# Minibinder variants against a Microbacterium MarR-family regulator

The target is a MarR-family DNA-binding transcriptional regulator from Microbacterium.

Target sequence: MHGYSGPVTERADLIDRIRAAWASSMPEMDTSPIDVWGRLNRTSALATAQIERLLADSGVSRSEFDVLCALARMDRPLRASEVTAETMLSGAATTKLTTRLESVGLLRRERSDRDGRAVQLSLTDAGRAVVEREMPRALAHDERLLDGFSPADRDALAGLLARLLANAQREI

Starting binder sequence: SGDDEEAEIALAKLNKIMNFAFLKFLYDQPDASKETLDEFYDLYDDYEEAADAKDPEAFAEASEAFLKFVARFQ

Predicted starting complex, target first:
């Protein structure tokens, strides 16, 4: 029998309720990993939805914005596969997103070599303008989600998430 | 329509394999030489381009070439 003993809060959140329901229906299961993974996944989904809403006036999705930001920070033309590596998208998603971004004039494709391996992507002026306008707004949003965290709390959380990321990478 | 559905399922499975192989190489080979990374990216570009063009023969060849390449580093 696994009791729920998560942190004391003023109000039980969704993850507390999910674990309580599992404890009632399948009491032999240890659901304690859900304390971490449930909150991580829910926070990520909420943050993504909030950024999508922020980006609405620019006409790009969060994933499209990530592509534009990769091109901006690397500050050179990139292969599609390099965009994939910089954004953690799938190759299929990269193809779909870069095709749409080209069609709306935010990036362009250039072939710099006739052997067929030199097709590269770069920002247009319009694409760069989107990044320059929206990146400060996205960072301000991220800062608001960290409101109330001390610098030490931020460092500790970042360190723990880095360890978790390393574990996930080993399971590939 | 059954054959079309089976082909779509097989394509989805191959795309998942390709995505996992791509990520695994990047995480396993943080110190890969520029020459190795250039070939890695060029081969994956061939796969992405073949998928976009909907050219099944090029797709199969590009997928195989990429998977053979990354297998050398296991």
């Amino acid at each position: 029998m696994h009791g729920y003993s998560g942190p004391v809060t003023e109000r039980a959140d969704l993850i507390d309720r999910i674990r309580a329901a599992w404890a009632s229906s399948m009491p032999e299961m240890d659901t304690s990993p859900i304390d971490v993974w449930g909150r991580l996944n829910r926070t990520s989904a909420l943050a993504t939805a909030q950024i999508e809403r922020l980006l609405a006036d620019s006409g790009v999705s969060r994933s499209e914005f990530d592509v534009l930001c990769a091109l901006a920070r690397m500050d050179r033309p990139l292969r599609a596969s390099e965009v994939t590596a910089e954004t953690m998208l799938s190759g299929a998603a990269t193809t779909k997103l870069t095709t749409r971004l080209e069609s709306v004039g935010l990036l362009r494709r250039e072939r710099s070599d006739r052997d067929g391996r030199a097709v590269q992507l770069s920002l247009t002026d319009a694409g760069r303008a989107v990044v320059e306008r929206e990146m400060p707004r996205a960072l301000a949003h991220d800062e608001r989600l960290l409101d109330g965290f001390s610098p030490a709390d931020r460092d500790a959380l970042a360190g723990l998430l880095a360890r978790l990321l390393a574990n996930a990478q080993r399971e590939i | 329509s059954g054959d079309d559905e089976e082909a779509e399922i097989a394509l989805a499975k191959l795309n998942k394999i390709m995505n996992f192989a791509f990520l695994k190489f990047l995480y396993d080979q943080p110190d890969a030489s520029k020459e190795t990374l250039d070939e890695f990216y060029d081969l994956y570009d061939d796969y992405e381009e073949a998928a976009d063009a909907k050219d099944p023969e090029a797709f199969a060849e590009a997928s195989e070439a990429f998977l053979k390449f990354v297998a050398r580093f296991q």

All structures and binding outcomes described here are computed predictions, and none has been measured.

1. The first design carries Tyr41Met, in the binder's second helix. Tyr41 lies against Arg79, Ser81, Glu82 and Ala85 of the target, and its backbone forms a hydrogen bond with Ser81. Predicted binding is weaker than for the starting binder, which remains the parent sequence. The variant has no reliable placement on the target, perhaps because a slender, flexible methionine cannot cover the patch as a flat ring does.

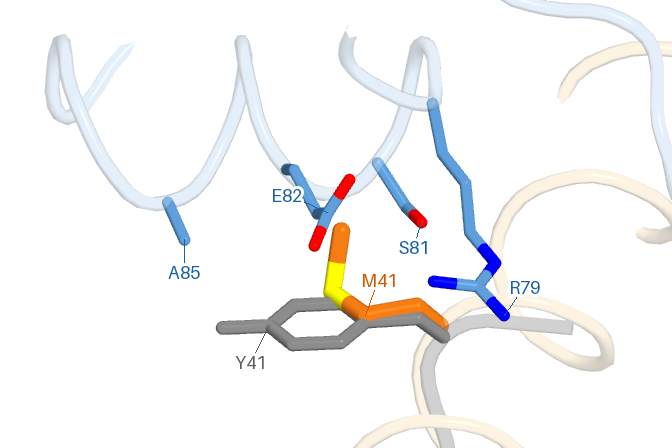
Tyr41Met overlaid on the parent's pose near target Arg79, Ser81, Glu82 and Ala85, with the old side chain gray, the new one orange and target residues blue. Each close-up shows one of several predicted models, with close polar atoms joined by dashes; the text counts only contacts that most of the models share.

2. Tyr41Phe keeps the ring that rests on the target between Arg79 and Ala85 and removes only its hydroxyl. This design is also predicted to bind more weakly than the parent sequence. Its bound arrangement is uncertain, but the comparison suggests that the hydroxyl matters, possibly because a polar tip suits the charged Arg79 and Glu82 nearby.

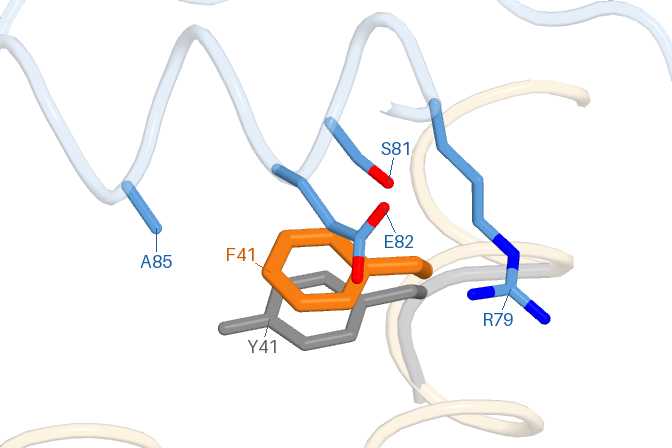
Tyr41Phe overlaid on the parent's pose, with target Arg79, Ser81, Glu82 and Ala85.

3. Asp45Gly falls one turn further along the same helix. The aspartate forms a salt bridge with target Arg79 and hydrogen bonds with both the backbone and side chain of Ser81. The mutation weakens predicted binding, and no well-defined complex emerges. Glycine has no side chain to make these bonds, and it may also loosen the helix.

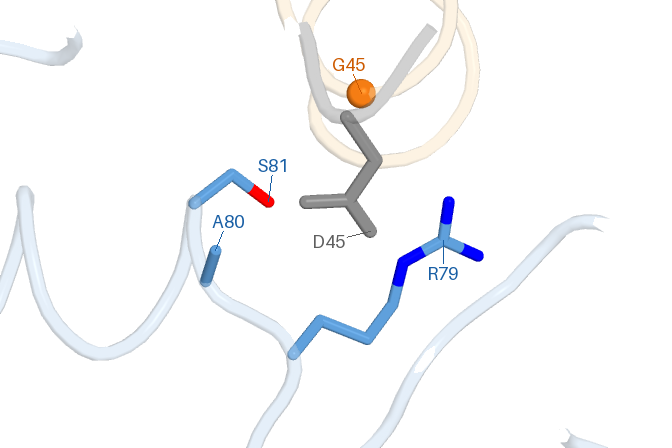
Asp45Gly beside target Arg79, Ala80 and Ser81.

4. Asp45His puts an imidazole ring in place of the carboxylate that engages target Arg79 and Ser81. Modelled binding comes out weaker, with no trustworthy pose to inspect. Histidine can form hydrogen bonds, but it is larger and mostly neutral, so it probably cannot reproduce the fit of aspartate against Ser81.

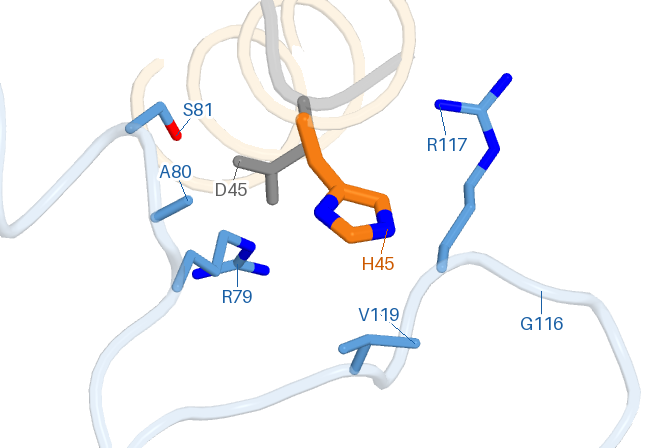
Asp45His overlaid on the parent's pose, with target Arg79, Ala80, Ser81, Gly116, Arg117 and Val119.

5. Tyr41Ala reduces to a methyl group the side chain that covers target Arg79, Ser81, Glu82 and Ala85. The prediction is weaker binding, and the binder's position is unresolved. Alanine suits a helix well, so the loss of contact surface is a likelier cause than damage to the fold.

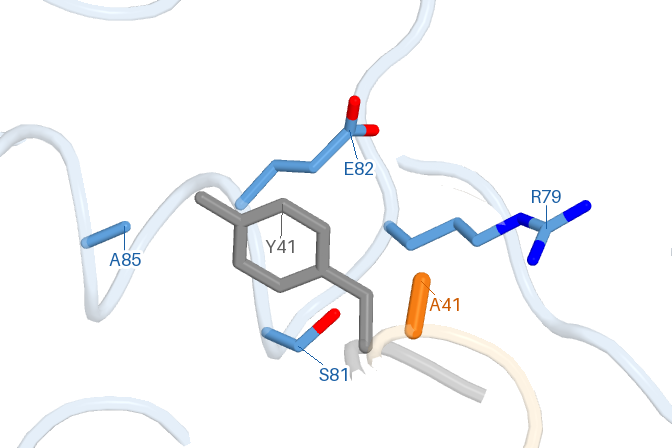
Tyr41Ala facing target Arg79, Ser81, Glu82 and Ala85.

6. Tyr41Ser presents a small side chain with a hydroxyl to the same patch around target Ser81 and Glu82. Again predicted binding is weaker and the complex is poorly defined. Since neither serine nor phenylalanine substitutes for tyrosine, the site appears to need the ring and the hydroxyl together.

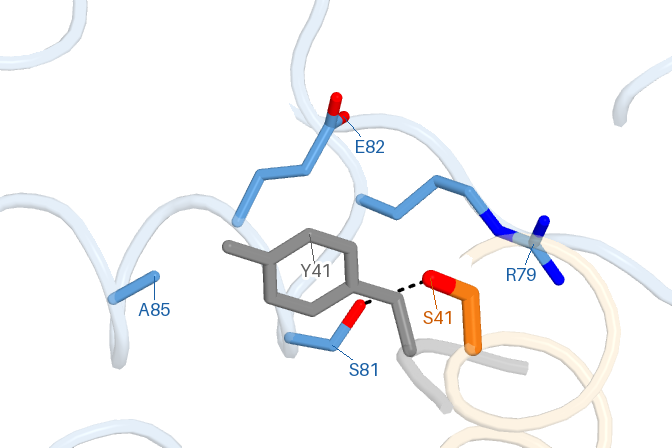
Tyr41Ser with target Arg79, Ser81, Glu82 and Ala85.

7. Lys24Ser is in the binder's first helix, where the lysine leans on Ile172, the last residue of the target sequence. Computed binding weakens, and the variant cannot be placed with confidence. The hydrocarbon stem of lysine probably gives the isoleucine a nonpolar partner that serine is too short to provide.

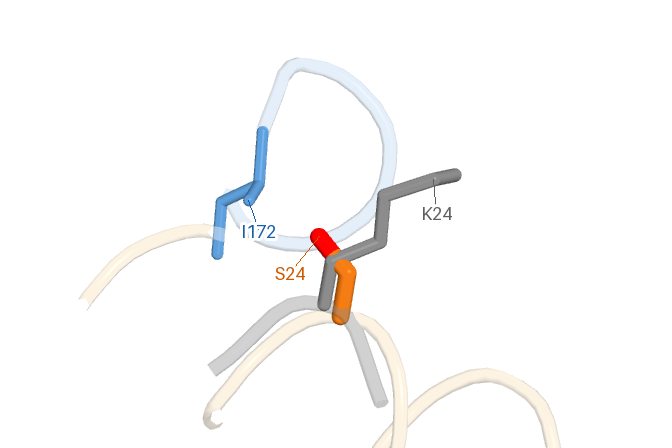
Lys24Ser next to target Ile172.

8. Asn19Leu, also in the first helix, replaces an amide that touches Ser90 in a target loop. This design has weaker predicted binding than the parent sequence. No dependable pose shows why, although a nonpolar side chain of similar size may be a poorer neighbor for the serine and the loop's polar backbone.

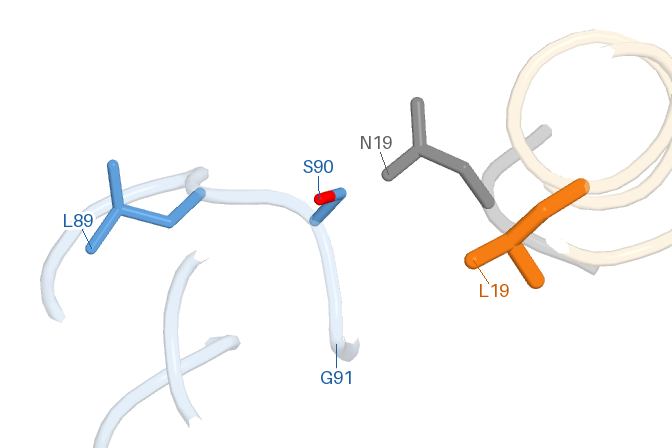
Asn19Leu alongside target Leu89, Ser90 and Gly91.

9. Phe22Ile changes a first-helix ring that sits on Ser81, Thr84 and Ala85, along one face of a target helix. Binding is predicted to be weaker, and the new contacts cannot be read reliably. Hydrophobicity alone seems insufficient, as the shorter, branched isoleucine is unlikely to span the same surface.

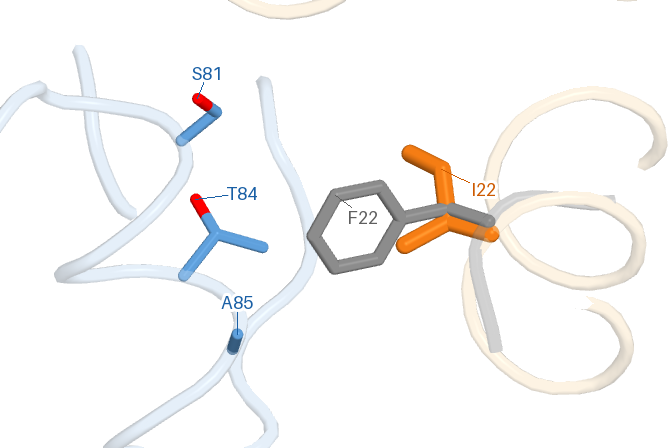
Phe22Ile overlaid on the parent's pose, with target Ser81, Thr84 and Ala85.

10. Asp42Arg reverses the charge of a second-helix residue that forms a salt bridge with target Arg79. Predicted binding is about the same, and the mutation is not kept. Arg42 lies against target Arg117 despite their like charges, and binder Tyr41 loses touch with Arg79. The original salt bridge may contribute little, or the new packing may offset its loss.

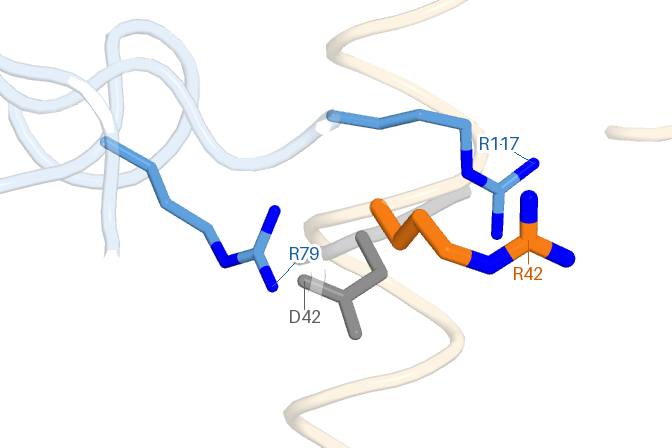
Asp42Arg near target Arg79 and Arg117.

11. Leu43Ala shortens a second-helix residue that has no consistent contact with the target. The change leaves predicted binding essentially level, so the parent sequence is still the starting binder. Alanine makes no lasting contact either, which suggests that this position has little role in recognition.

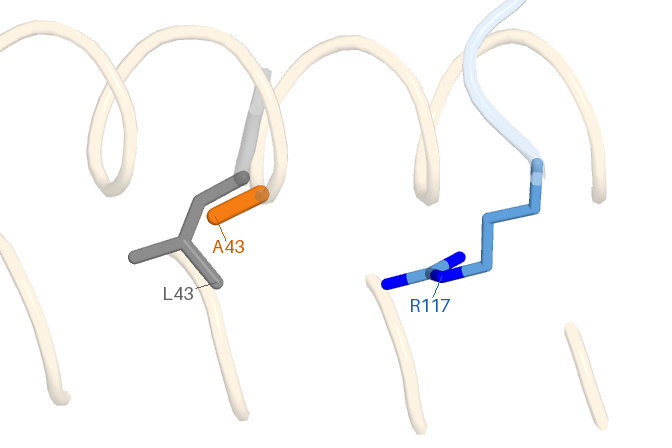
Leu43Ala shown with target Arg117.

12. Phe20His alters a first-helix ring that only grazes target Ile172. Predicted binding is much stronger, and this design becomes the parent sequence. His20 settles against Ile172 and binder Tyr27 gains contact with target Arg170. Elsewhere, binder Glu48 loses its hydrogen bond to Thr84, and binder Asp52 parts from Thr95. A smaller, more polar ring may fit the end of the target chain better, though these modest shifts do not fully explain so large a gain.

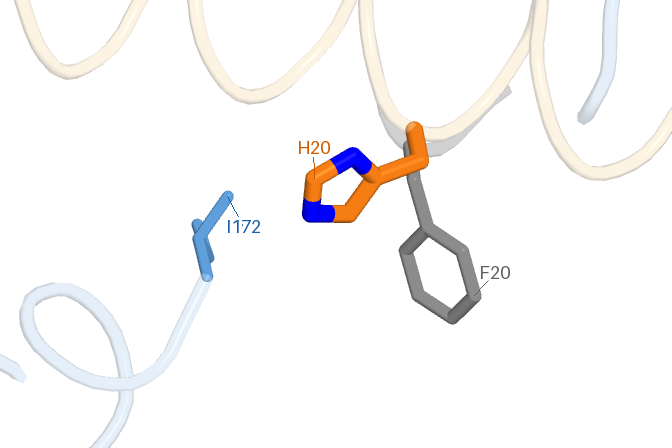
Phe20His beside target Ile172.

13. Glu48Asn shortens and neutralizes a second-helix residue that, in the new parent sequence, rests on target Gly91. The result is stronger predicted binding, and Asn48 is carried forward with His20. The asparagine still touches Gly91, while binder Asn19 and Asp52 pick up contacts with target Ser90 and Thr95, respectively. A more compact side chain plausibly lets the binder sit closer along this stretch.

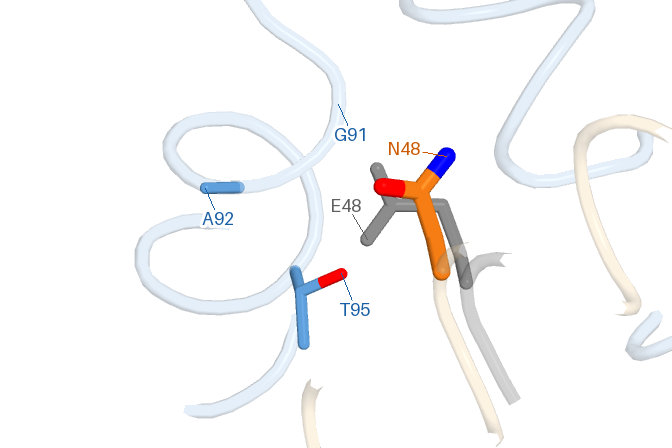
Glu48Asn with target Gly91, Ala92 and Thr95.

14. Tyr27His changes the first-helix residue that lies against target Gln169 and Arg170 in the parent sequence. Modelled binding is little changed, and tyrosine is retained. His27 keeps the Gln169 contact but not the one with Arg170, suggesting that a smaller ring suffices and that the arginine contact is dispensable.

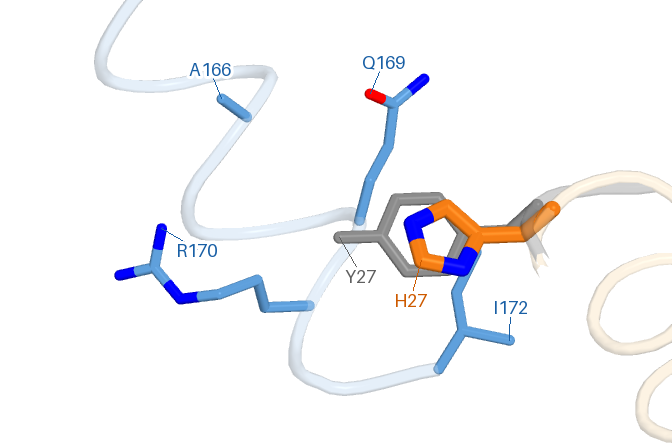
Tyr27His among target Ala166, Gln169, Arg170 and Ile172.

15. Tyr27Gln exchanges that same ring, next to target Gln169 and Arg170, for a flexible amide. Predicted binding is much weaker, and the design is set aside. It yields no convincing bound structure. Because the polar histidine is tolerated, the likely problem is the loss of a rigid aromatic face against the target's final helix.

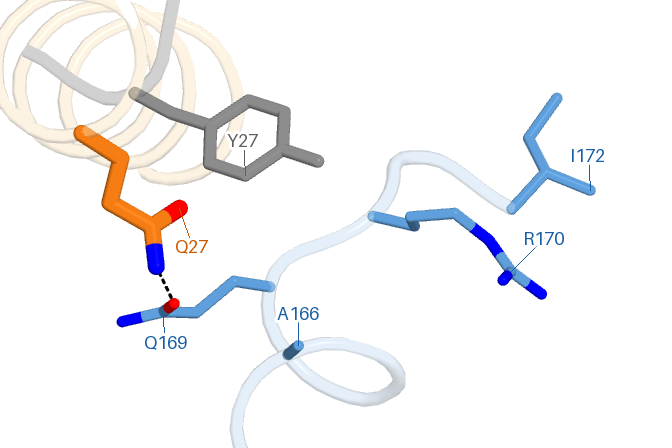
Tyr27Gln among target Ala166, Gln169, Arg170 and Ile172.

16. Asp45Glu keeps the charge and adds a methylene group. In the current parent sequence, the aspartate hydrogen-bonds to the backbone and side chain of target Ser81. This design is predicted to bind far more weakly and is not kept. Glutamate preserves those bonds, lies against Arg79 and Ser81, and adds a salt bridge to Arg79. However, binder Tyr41 loses its backbone hydrogen bond to Ser81 and its contact with Ala85, and binder Tyr44 comes away from Ser81. The longer side chain seems to satisfy its own partners by displacing its neighbors.

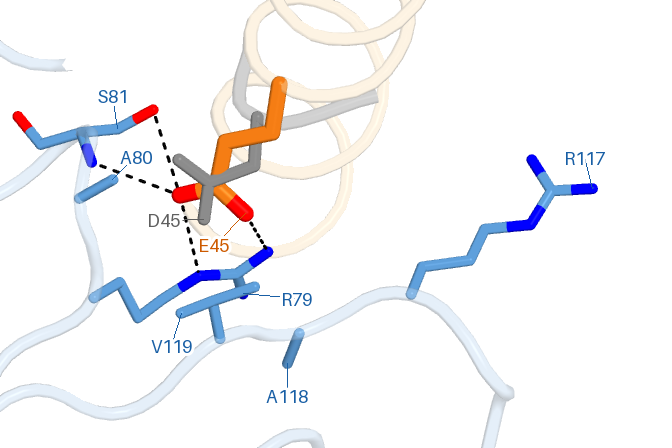
Asp45Glu with target Arg79, Ala80, Ser81, Arg117, Ala118 and Val119.

17. Leu23Arg places a long, charged side chain in the first helix, where leucine makes nonpolar contact with target Met88 and Ile172. Predicted binding strengthens, and the mutation is kept. Arg23 rests on target Thr84 and forms hydrogen bonds with the backbone of Thr84, Thr87 and Leu89. Carbonyl oxygens are often left exposed where a helix gives way to a loop, and the guanidinium group probably helps by supplying them with donors.

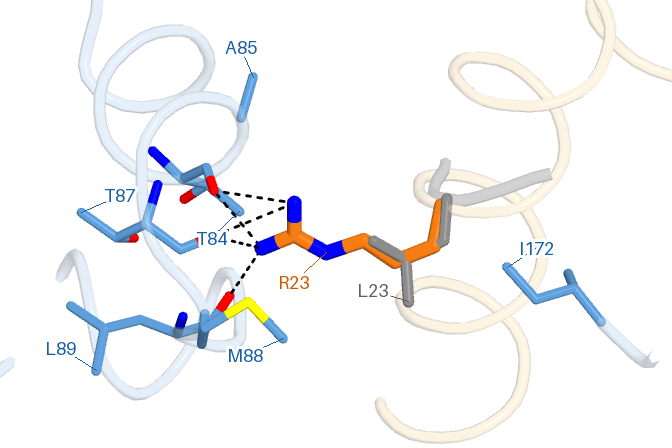
Leu23Arg with target Thr84, Ala85, Thr87, Met88, Leu89 and Ile172.

The best design overall is Phe20His/Leu23Arg/Glu48Asn. Its predicted binding is much stronger than that of the starting binder, and its interface is modelled with confidence.

Final binder sequence: SGDDEEAEIALAKLNKIMNHAFRKFLYDQPDASKETLDEFYDLYDDYNEAADAKDPEAFAEASEAFLKFVARFQ

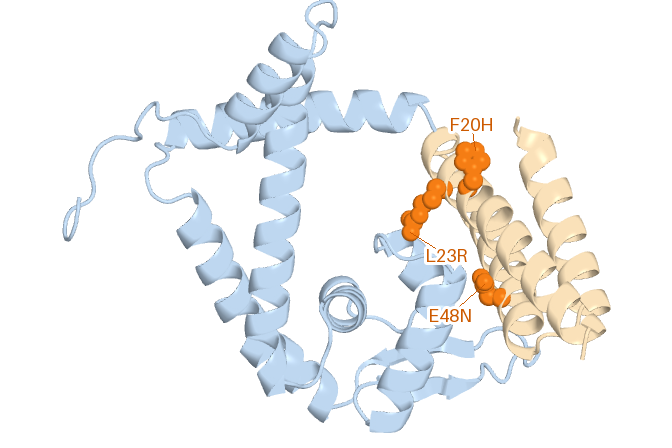
The whole final complex, with the target pale blue, the binder pale orange and the Phe20His/Leu23Arg/Glu48Asn side chains as orange spheres.

The predictions favor a binder centered on the target stretch from Arg79 to Ala85. Binder Phe22 and Tyr41 cover it with aromatic rings, and Asp45 holds Ser81 through a short carboxylate. Tyrosine is preferred to every alternative tried at position 41, as is aspartate at 45. Binder Leu26 and Tyr44 add packing, and Asp38 and Asp46 pair with target Arg79 and Arg117, although no mutation tests these positions.

Around that center, the target segment from Thr84 to Gly91 appears to suit polar binder residues: asparagine at 19, a compact asparagine at 48, and an arginine at 23 that reaches the backbone. Near target Gln169 and Ile172, the predictions favor histidine at binder position 20, a long side chain such as lysine at 24, and a ring, either tyrosine or histidine, at 27. Positions 42 and 43 each tolerate the one substitution tried.

On this evidence, the changes to avoid are removing the rings at 22, 27 or 41, dropping the hydroxyl at 41, cutting back the side chain at 24, and putting a nonpolar leucine at 19. Position 45 should keep its length as well as its charge, since an added salt bridge there does not appear to repay the packing lost around it.